The surface this antibody covers is largely helical: it presents charged side chains, a histidine and a tyrosine, with loops and a bit of strand alongside. It belongs to a nitrilase-related carbon-nitrogen hydrolase from an unclassified Psychrobacter, and the sequence may be just one domain of the protein.

Target sequence: MNDQANKPHLITAAIQMNSQQDIEKNLAAIKAAISDASHQGAHLVVLPENCCSMGEQFATAERFDALSATIANYASTYGVYVLAGSLPCPYRPDGVIVPDGRLRQVSQLFAPDGTRVHAMTKFTYSRRR

Starting antibody Fv: VH: EVQLVESGGGLVQPGGSLRLSCAASGFTVSLYHIHWVRQAPGKGLEWVGLIFQLLGLLIYDPKFQDRATISADNSKNTAYLQMNSLRAEDTAVYYCARGGATDFSYWGQGTLVTVSS VL: DIQMTQSPSSLSASVGDRVTITCRASRDVDNDLNWYQQKPGKAPKVLIYYTDRLEEGVPSRFSGSGSGTDYTLTISSLQPEDFATYYCLQSYERPHTFGQGTKVEIK

Here is the predicted structure of the unmutated complex.
Amino acid sequence: MNDQANKPHLITAAIQMNSQQDIEKNLAAIKAAISDASHQGAHLVVLPENCCSMGEQFATAERFDALSATIANYASTYGVYVLAGSLPCPYRPDGVIVPDGRLRQVSQLFAPDGTRVHAMTKFTYSRRR
Amino acid sequence: EVQLVESGGGLVQPGGSLRLSCAASGFTVSLYHIHWVRQAPGKGLEWVGLIFQLLGLLIYDPKFQDRATISADNSKNTAYLQMNSLRAEDTAVYYCARGGATDFSYWGQGTLVTVSS
Amino acid sequence: DIQMTQSPSSLSASVGDRVTITCRASRDVDNDLNWYQQKPGKAPKVLIYYTDRLEEGVPSRFSGSGSGTDYTLTISSLQPEDFATYYCLQSYERPHTFGQGTKVEIK
């Protein structure tokens, strides 16, 4: 039982949010949630899938670079790891635009210095909905 | 229980150096941001810098960067602030604080540094 | 560096008064604004973080508001134990910077 008293405590916060169509409102909610989690002592903050927009996948994908940079900046500002559950990405893993209009749902891990330390494709899709 | 205790303050002559200690208990110092904040007598608060060992971050207010060094010794669970080339205007109570990158929920009691001939 | 200017520098008020302290940033700090209370001879104590989030254990008579460059700490009904100096802190960018402080004296 004394082992628990001497071990470091790493804290993970999982954020629940009702993502809306308005990307700017979702970003404000994400920022506030990361700030609160950091205040509570979290070392890793996990954001839900489609955290930046629900139902506006292609419009959100157009902003993939800017949204990723914004979330990376939040990780740096609040000094925590941030796992962005998913964002729609218009690029192949090599950085080239997907030629047939398909999107990837990409999960990204940002370090407390704002660098992206991992990215993973969850799935690829094309939709006209 | 989270605690921070500063020590190493005292009287020092101008041009001298001093190393302040921030002994932490109730948490592992390497896993949190440790900030240094000072307050001259009768004056306001001034942020000096931080250490965040998890990513090897050391960040200073540029005003102090040439003569301040923040470090830590994890075997003692202690952070340090070394100040060199001390001047009269460096006379202050020096606090360490634990928080995230942006806020300071836990503060030590402070240690007074007096720079005087 | 982002300069933080508090107003007023000092004030006197009676128990029960509503007290408002303002903090103006030289640039937008996007809600990364904290409030601290300091009593003589003591370390500062956080009251409010992220503009309007109340720290655990802080009385509900304290509240924060604002956006952009303009932020406010309000004490809805001043109590004798609220005699202190109050500081704002922007943490939007480094170096983090404090306002110069507001001393609250009870008449």

Numbering runs sequentially along each chain. Nothing here is measured: the structures are computed, and each change in binding is a prediction from the modelled interface. Every mutant is compared with the parent, the best design up to that point.

What happens with heavy-chain T102V and D103N together? In CDR-H3, T102 rests against the target's T77 and Y78, and D103 hydrogen-bonds to its H39. Predicted affinity decreases. V102 keeps the packing, but N103 lies against H39 without the hydrogen bond. A carboxylate may suit that histidine better than an amide does, though the valine could share the blame.

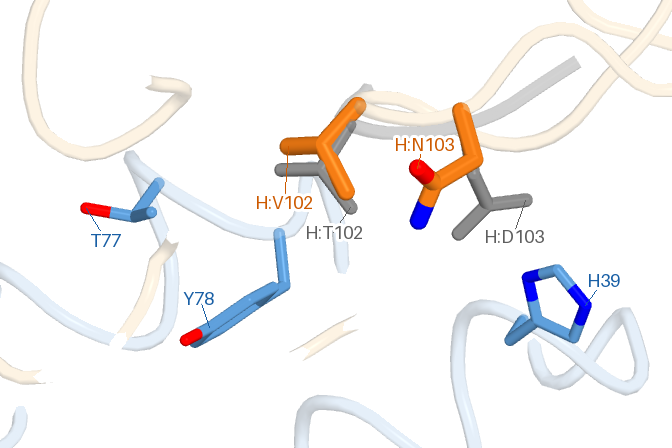
Heavy-chain T102V and D103N beside target H39, T77 and Y78, with old side chains gray, new ones orange and target residues blue. Here and below, any dashes link polar atoms that lie close in one sampled model; the description keeps to bonds found in a majority of the models.

What about heavy-chain G100S, at a CDR-H3 glycine that only grazes the target's S38? The modelled interaction gets stronger, and this mutant becomes the parent. Serine settles against S38, and light-chain R94 gains a hydrogen bond to the backbone of target S76. A small side chain probably fills a gap, and may also steady the loop.

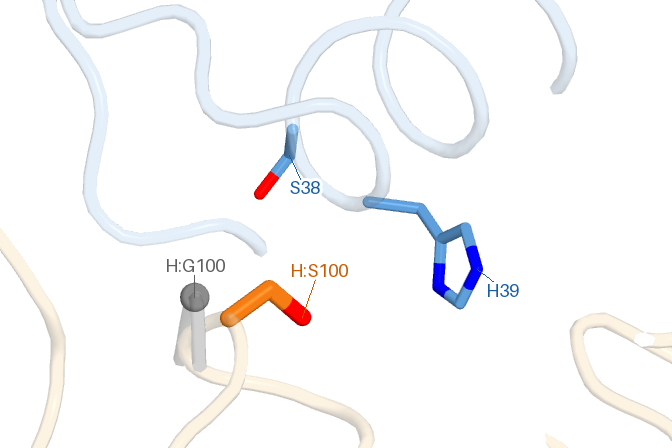
Heavy-chain G100S with target S38 and H39.

How does the parent respond to heavy-chain L54T, L57Y and S100Y with light-chain Y50E? The CDR-H2 leucines touch the target's L10 and H43 (L54) and P112 (L57), S100 meets its S38, and Y50 in CDR-L2 covers its K31, A32 and S35. Predicted affinity decreases sharply. No reliable pose emerges, so there are no new contacts to read. Disturbing the packing in both chains may be too much, but no single mutation can be blamed.

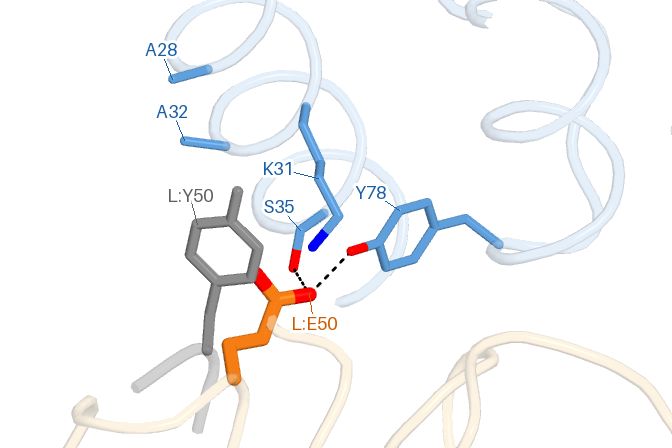
Light-chain Y50E with target A28, K31, A32, S35 and Y78.

What do light-chain D32E and R53Q do? D32 in CDR-L1 forms a salt bridge with the target's K31 and a hydrogen bond with its Y78, while R53 in CDR-L2 pairs with its D36. The pair is predicted to be strongly deleterious, and the antibody can no longer be placed with confidence. Glutamate keeps the charge but reaches farther, and glutamine gives up the charge, so both pairings may suffer.

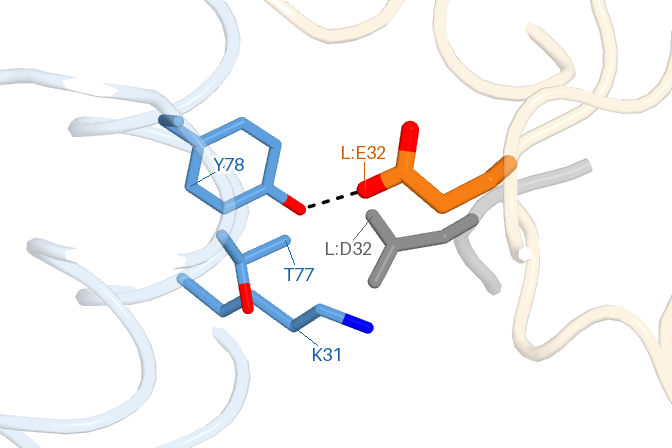
Light-chain D32E with target K31, T77 and Y78.

Now take heavy-chain F52N and S100Q, where F52 in CDR-H2 leans on the target's H43 and S100 on its S38. Which way does the prediction move? The modelled interaction gets weaker. N52 has no lasting contact with the target, while Q100 reaches past S38 to G41. Either the missing ring or the extra length could be responsible.

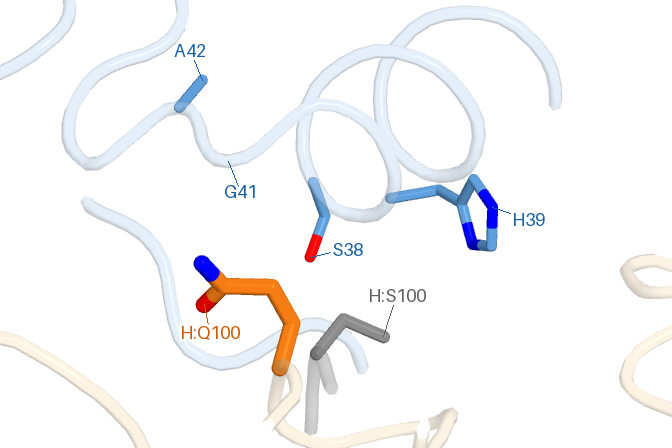
Heavy-chain S100Q with target S38, H39, G41 and A42.

And heavy-chain S105E, at a CDR-H3 serine that just brushes the target's H39? It is predicted to be neutral, and the parent stays. Glutamate packs against H39 and hydrogen-bonds to it, but light-chain D30 loses its salt bridge with target K31. The gain and the loss may cancel.

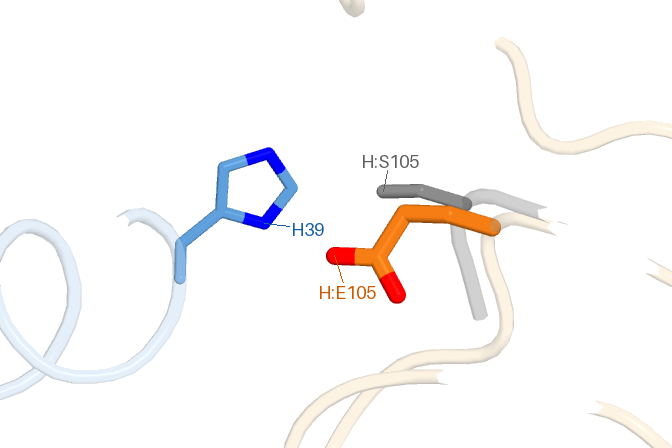
Heavy-chain S105E with target H39.

What follows from light-chain Y49L and R94A? Y49, a framework residue, hydrogen-bonds to the target's D36 and lies against its H39, and R94 in CDR-L3 bonds to the backbone of its S76. Predicted affinity decreases steeply, and the pose becomes uncertain. Neither new side chain can form a hydrogen bond, which may explain it, although their effects cannot be separated.

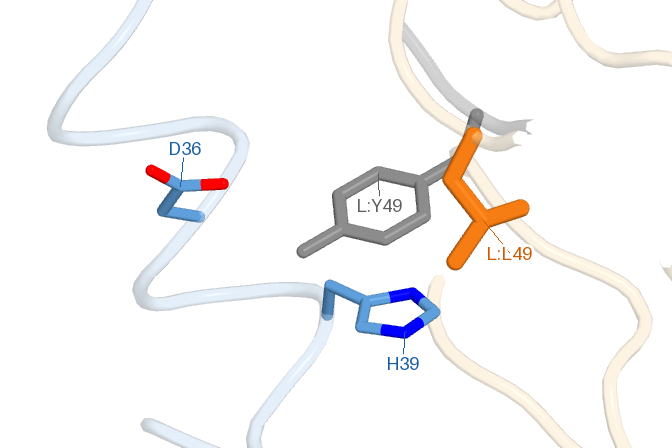
Light-chain Y49L, laid onto the parent's pose, with target D36 and H39.

What does light-chain D32R do alone, replacing the aspartate that engages the target's K31 and Y78? The modelled interaction gets much weaker, with no dependable pose. Here the loss belongs to one mutation. A long, positive side chain facing a lysine probably brings both repulsion and crowding.

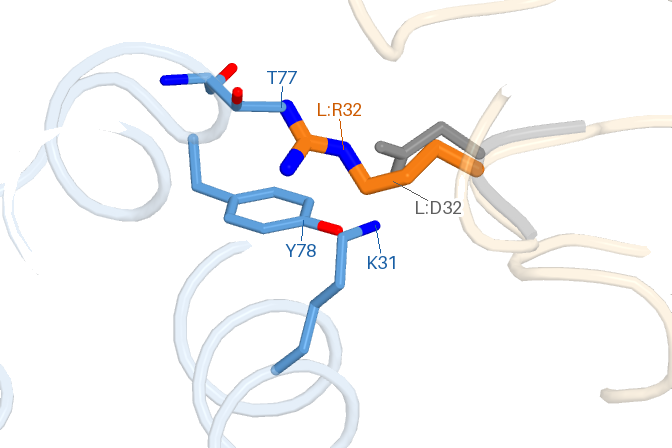
Light-chain D32R, laid onto the parent's pose, with target K31, T77 and Y78.

Where do heavy-chain L31N and light-chain Y92K lead? L31 in CDR-H1 touches the target's P8 and makes a backbone hydrogen bond with its H43, while Y92 in CDR-L3 skims its T77. Predicted affinity increases, and both mutations pass into the new parent. N31 keeps the backbone bond but packs less against P8, and K92 only brushes target N73 and T77. These contacts do not explain the gain.

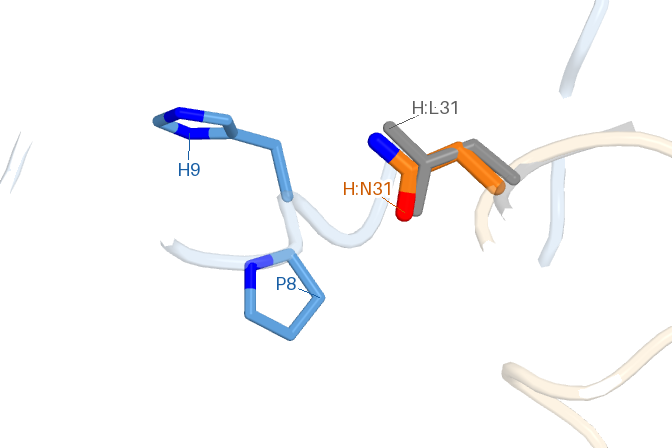
Heavy-chain L31N with target P8 and H9.

What if the light chain takes Y49K and R94S, at the tyrosine that meets the target's D36 and H39 and the arginine that reaches its S76? The combination is predicted to be highly deleterious, leaving no trustworthy pose. Lysine could in principle pair with D36, but it lacks a flat face for H39, and serine is probably too short to reach S76. Again the two positions change together, so either may be decisive.

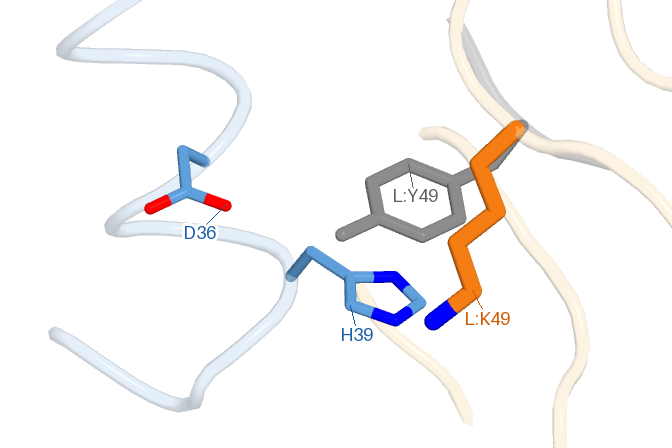
Light-chain Y49K, laid onto the parent's pose, with target D36 and H39.

How do light-chain R53L and K92T fare? R53 now bonds to the backbone of the target's A32 as well as pairing with its D36, and K92 lightly touches its N73 and T77. The modelled interaction gets weaker. L53 rests against D36 with neither polar link, and T92 still grazes T77. The lost salt bridge is the likelier cause, since leucine offers a carboxylate no partner.

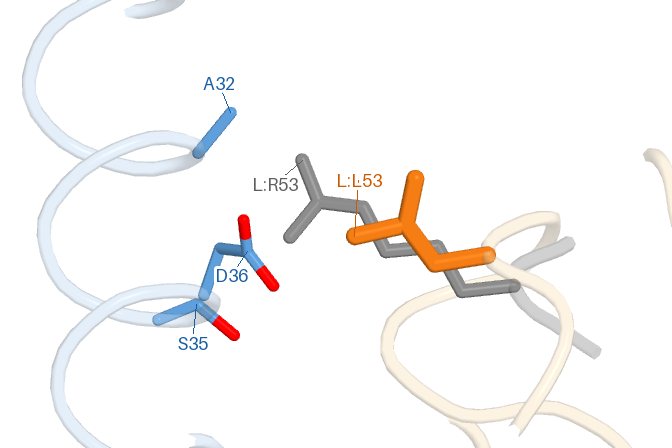
Light-chain R53L with target A32, S35 and D36.

What about heavy-chain F52L and T102N, where F52 contacts the target's H43 and T102 its T77 and Y78? Predicted affinity is essentially unchanged, and neither mutation is kept. Leucine still meets H43, and asparagine stays against Y78 while bonding to the backbone of T77. In the light chain, Y50 gains a hydrogen bond to target K31 as Y49 loses its bond to D36, so the exchanges may balance.

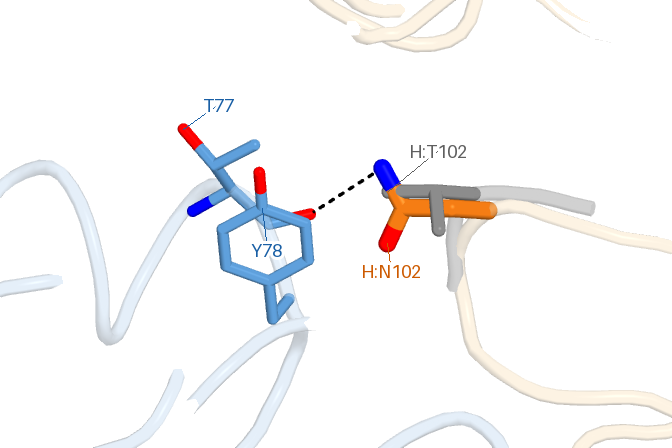
Heavy-chain T102N with target T77 and Y78.

Consider heavy-chain N31G and F52L with light-chain D32N and Y49R. N31 and F52 both meet the target's H43, D32 holds its K31 and Y78, and Y49 its D36 and H39. What is the net effect? Predicted affinity decreases. G31 and L52 keep their contacts with H43, and R49 forms a salt bridge with D36 and hydrogen bonds with S35 and H39. However, N32 retains Y78 without the salt bridge to K31, and light-chain E55 loses its bond to H39. Those losses may outweigh the new bonds.

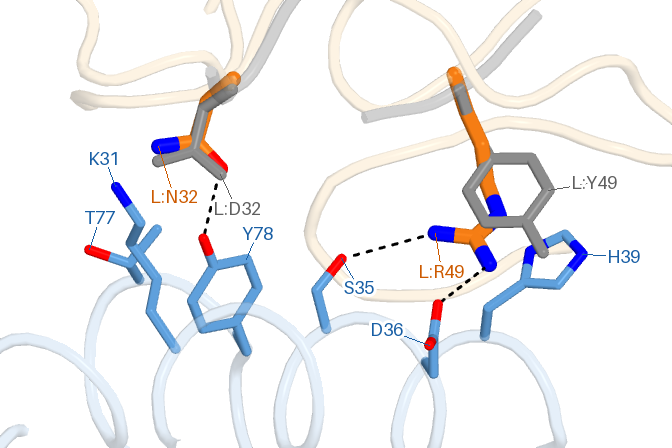
Light-chain Y49R and D32N with target K31, S35, D36, H39, T77 and Y78.

What comes of heavy-chain F27T, Y32N and F52N with light-chain K92N? F27 and Y32 in CDR-H1 have no persistent target contact, F52 lies against the target's H43, and K92 skims its N73 and T77. The set is predicted to be beneficial and becomes the parent. None of the new heavy-chain residues holds the target steadily, and N92 only brushes K31 and T77, but heavy-chain H33 gains a hydrogen bond to the backbone of target G79. Removing bulky rings may let the loops settle differently, though no one mutation earns the credit. Since F52N is tolerated here, S100Q looks the likelier cause of their earlier joint loss.

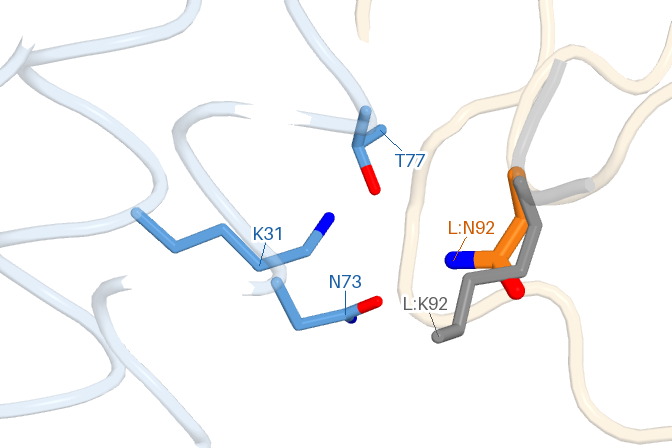
Light-chain K92N with target K31, N73 and T77.

Does light-chain S91T matter, at a CDR-L3 serine that scarcely reaches the target's T77? The modelled interaction stays about the same, and the parent is retained. Threonine makes the same glancing contact, so its extra methyl group apparently finds little to do.

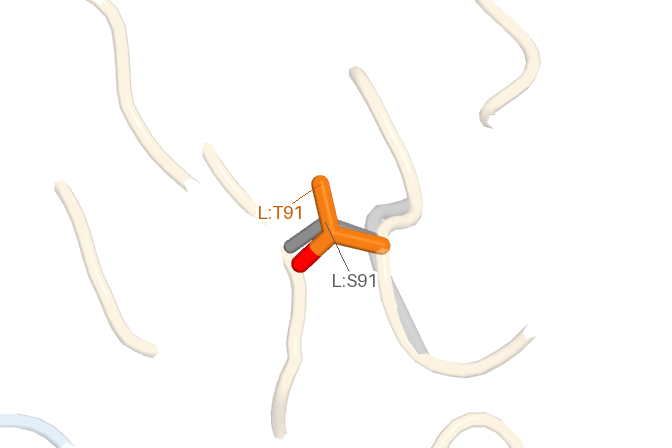
Light-chain S91T, with no target residue near enough to be drawn.

What happens with heavy-chain T102P and light-chain D30I? T102 sits against the target's T77 and Y78, and D30 in CDR-L1 touches its K31 and makes a backbone hydrogen bond with it. Predicted affinity decreases greatly. P102 keeps Y78 but loses T77, while I30 preserves the contacts with K31. So small a change in contacts hardly accounts for the drop. Proline may distort CDR-H3, and isoleucine removes a negative charge near the lysine.

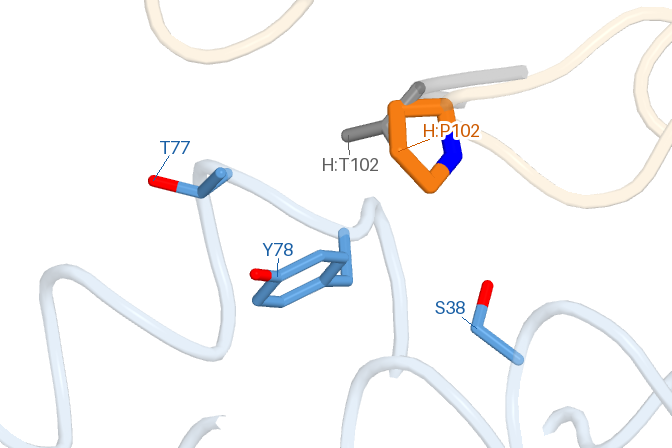
Heavy-chain T102P with target S38, T77 and Y78.

And heavy-chain S100Y by itself, replacing the serine against the target's S38? The modelled interaction gets weaker. Tyrosine spreads across S38, H39 and G41, while heavy-chain N31 loses its packing against target P8. As glutamine also suggested, a large residue here may nudge the heavy chain out of place even while touching more of the target.

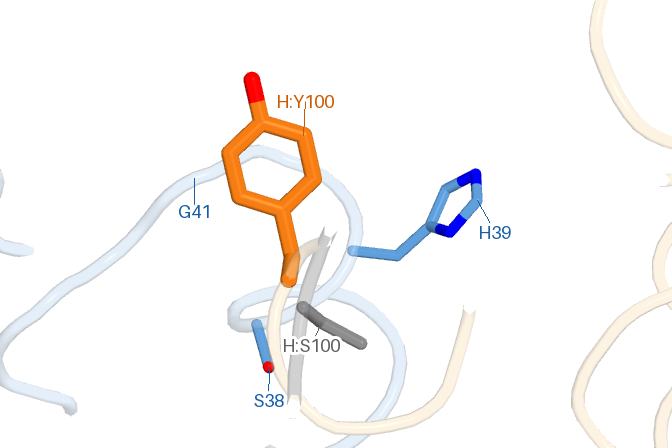
Heavy-chain S100Y with target S38, H39 and G41.

The best design overall therefore carries heavy-chain F27T, L31N, Y32N, F52N and G100S with light-chain Y92N. Its modelled interaction is much stronger than that of the starting antibody, and its interface is predicted with confidence.

Final antibody Fv: VH: EVQLVESGGGLVQPGGSLRLSCAASGTTVSNNHIHWVRQAPGKGLEWVGLINQLLGLLIYDPKFQDRATISADNSKNTAYLQMNSLRAEDTAVYYCARGSATDFSYWGQGTLVTVSS VL: DIQMTQSPSSLSASVGDRVTITCRASRDVDNDLNWYQQKPGKAPKVLIYYTDRLEEGVPSRFSGSGSGTDYTLTISSLQPEDFATYYCLQSNERPHTFGQGTKVEIK

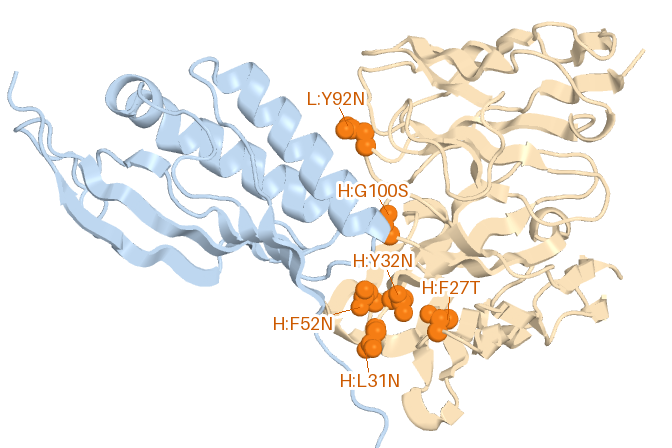
The final complex, with the target pale blue, the antibody pale orange and the side chains that differ from the start shown as orange spheres.

So what does this target want from a binder? Along its helical face, the predictions favor matched charges: a short acid at light-chain 32 for target K31 and Y78, and arginine at light-chain 53 for target D36. They favor keeping light-chain Y49 and E55 and heavy-chain D103 around target H39, light-chain Y50 over A32 and S35, and light-chain R94 within reach of S76, although support for these comes from contacts and combined mutations.

In the heavy chain, the predictions favor a small serine at 100 against target S38, and a modest polar residue, threonine or perhaps asparagine, at 102 against T77 and Y78. The leucines at 54, 55 and 57 cover the patch around target H43 and P112, and the rings at 27, 32 and 52 appear dispensable when replaced together. The clearest things to avoid are arginine at light-chain 32 and bulk at heavy-chain 100. Changing light-chain 49 and 94 together, or pairing proline at heavy-chain 102 with isoleucine at light-chain 30, is also strongly disfavored in the predictions.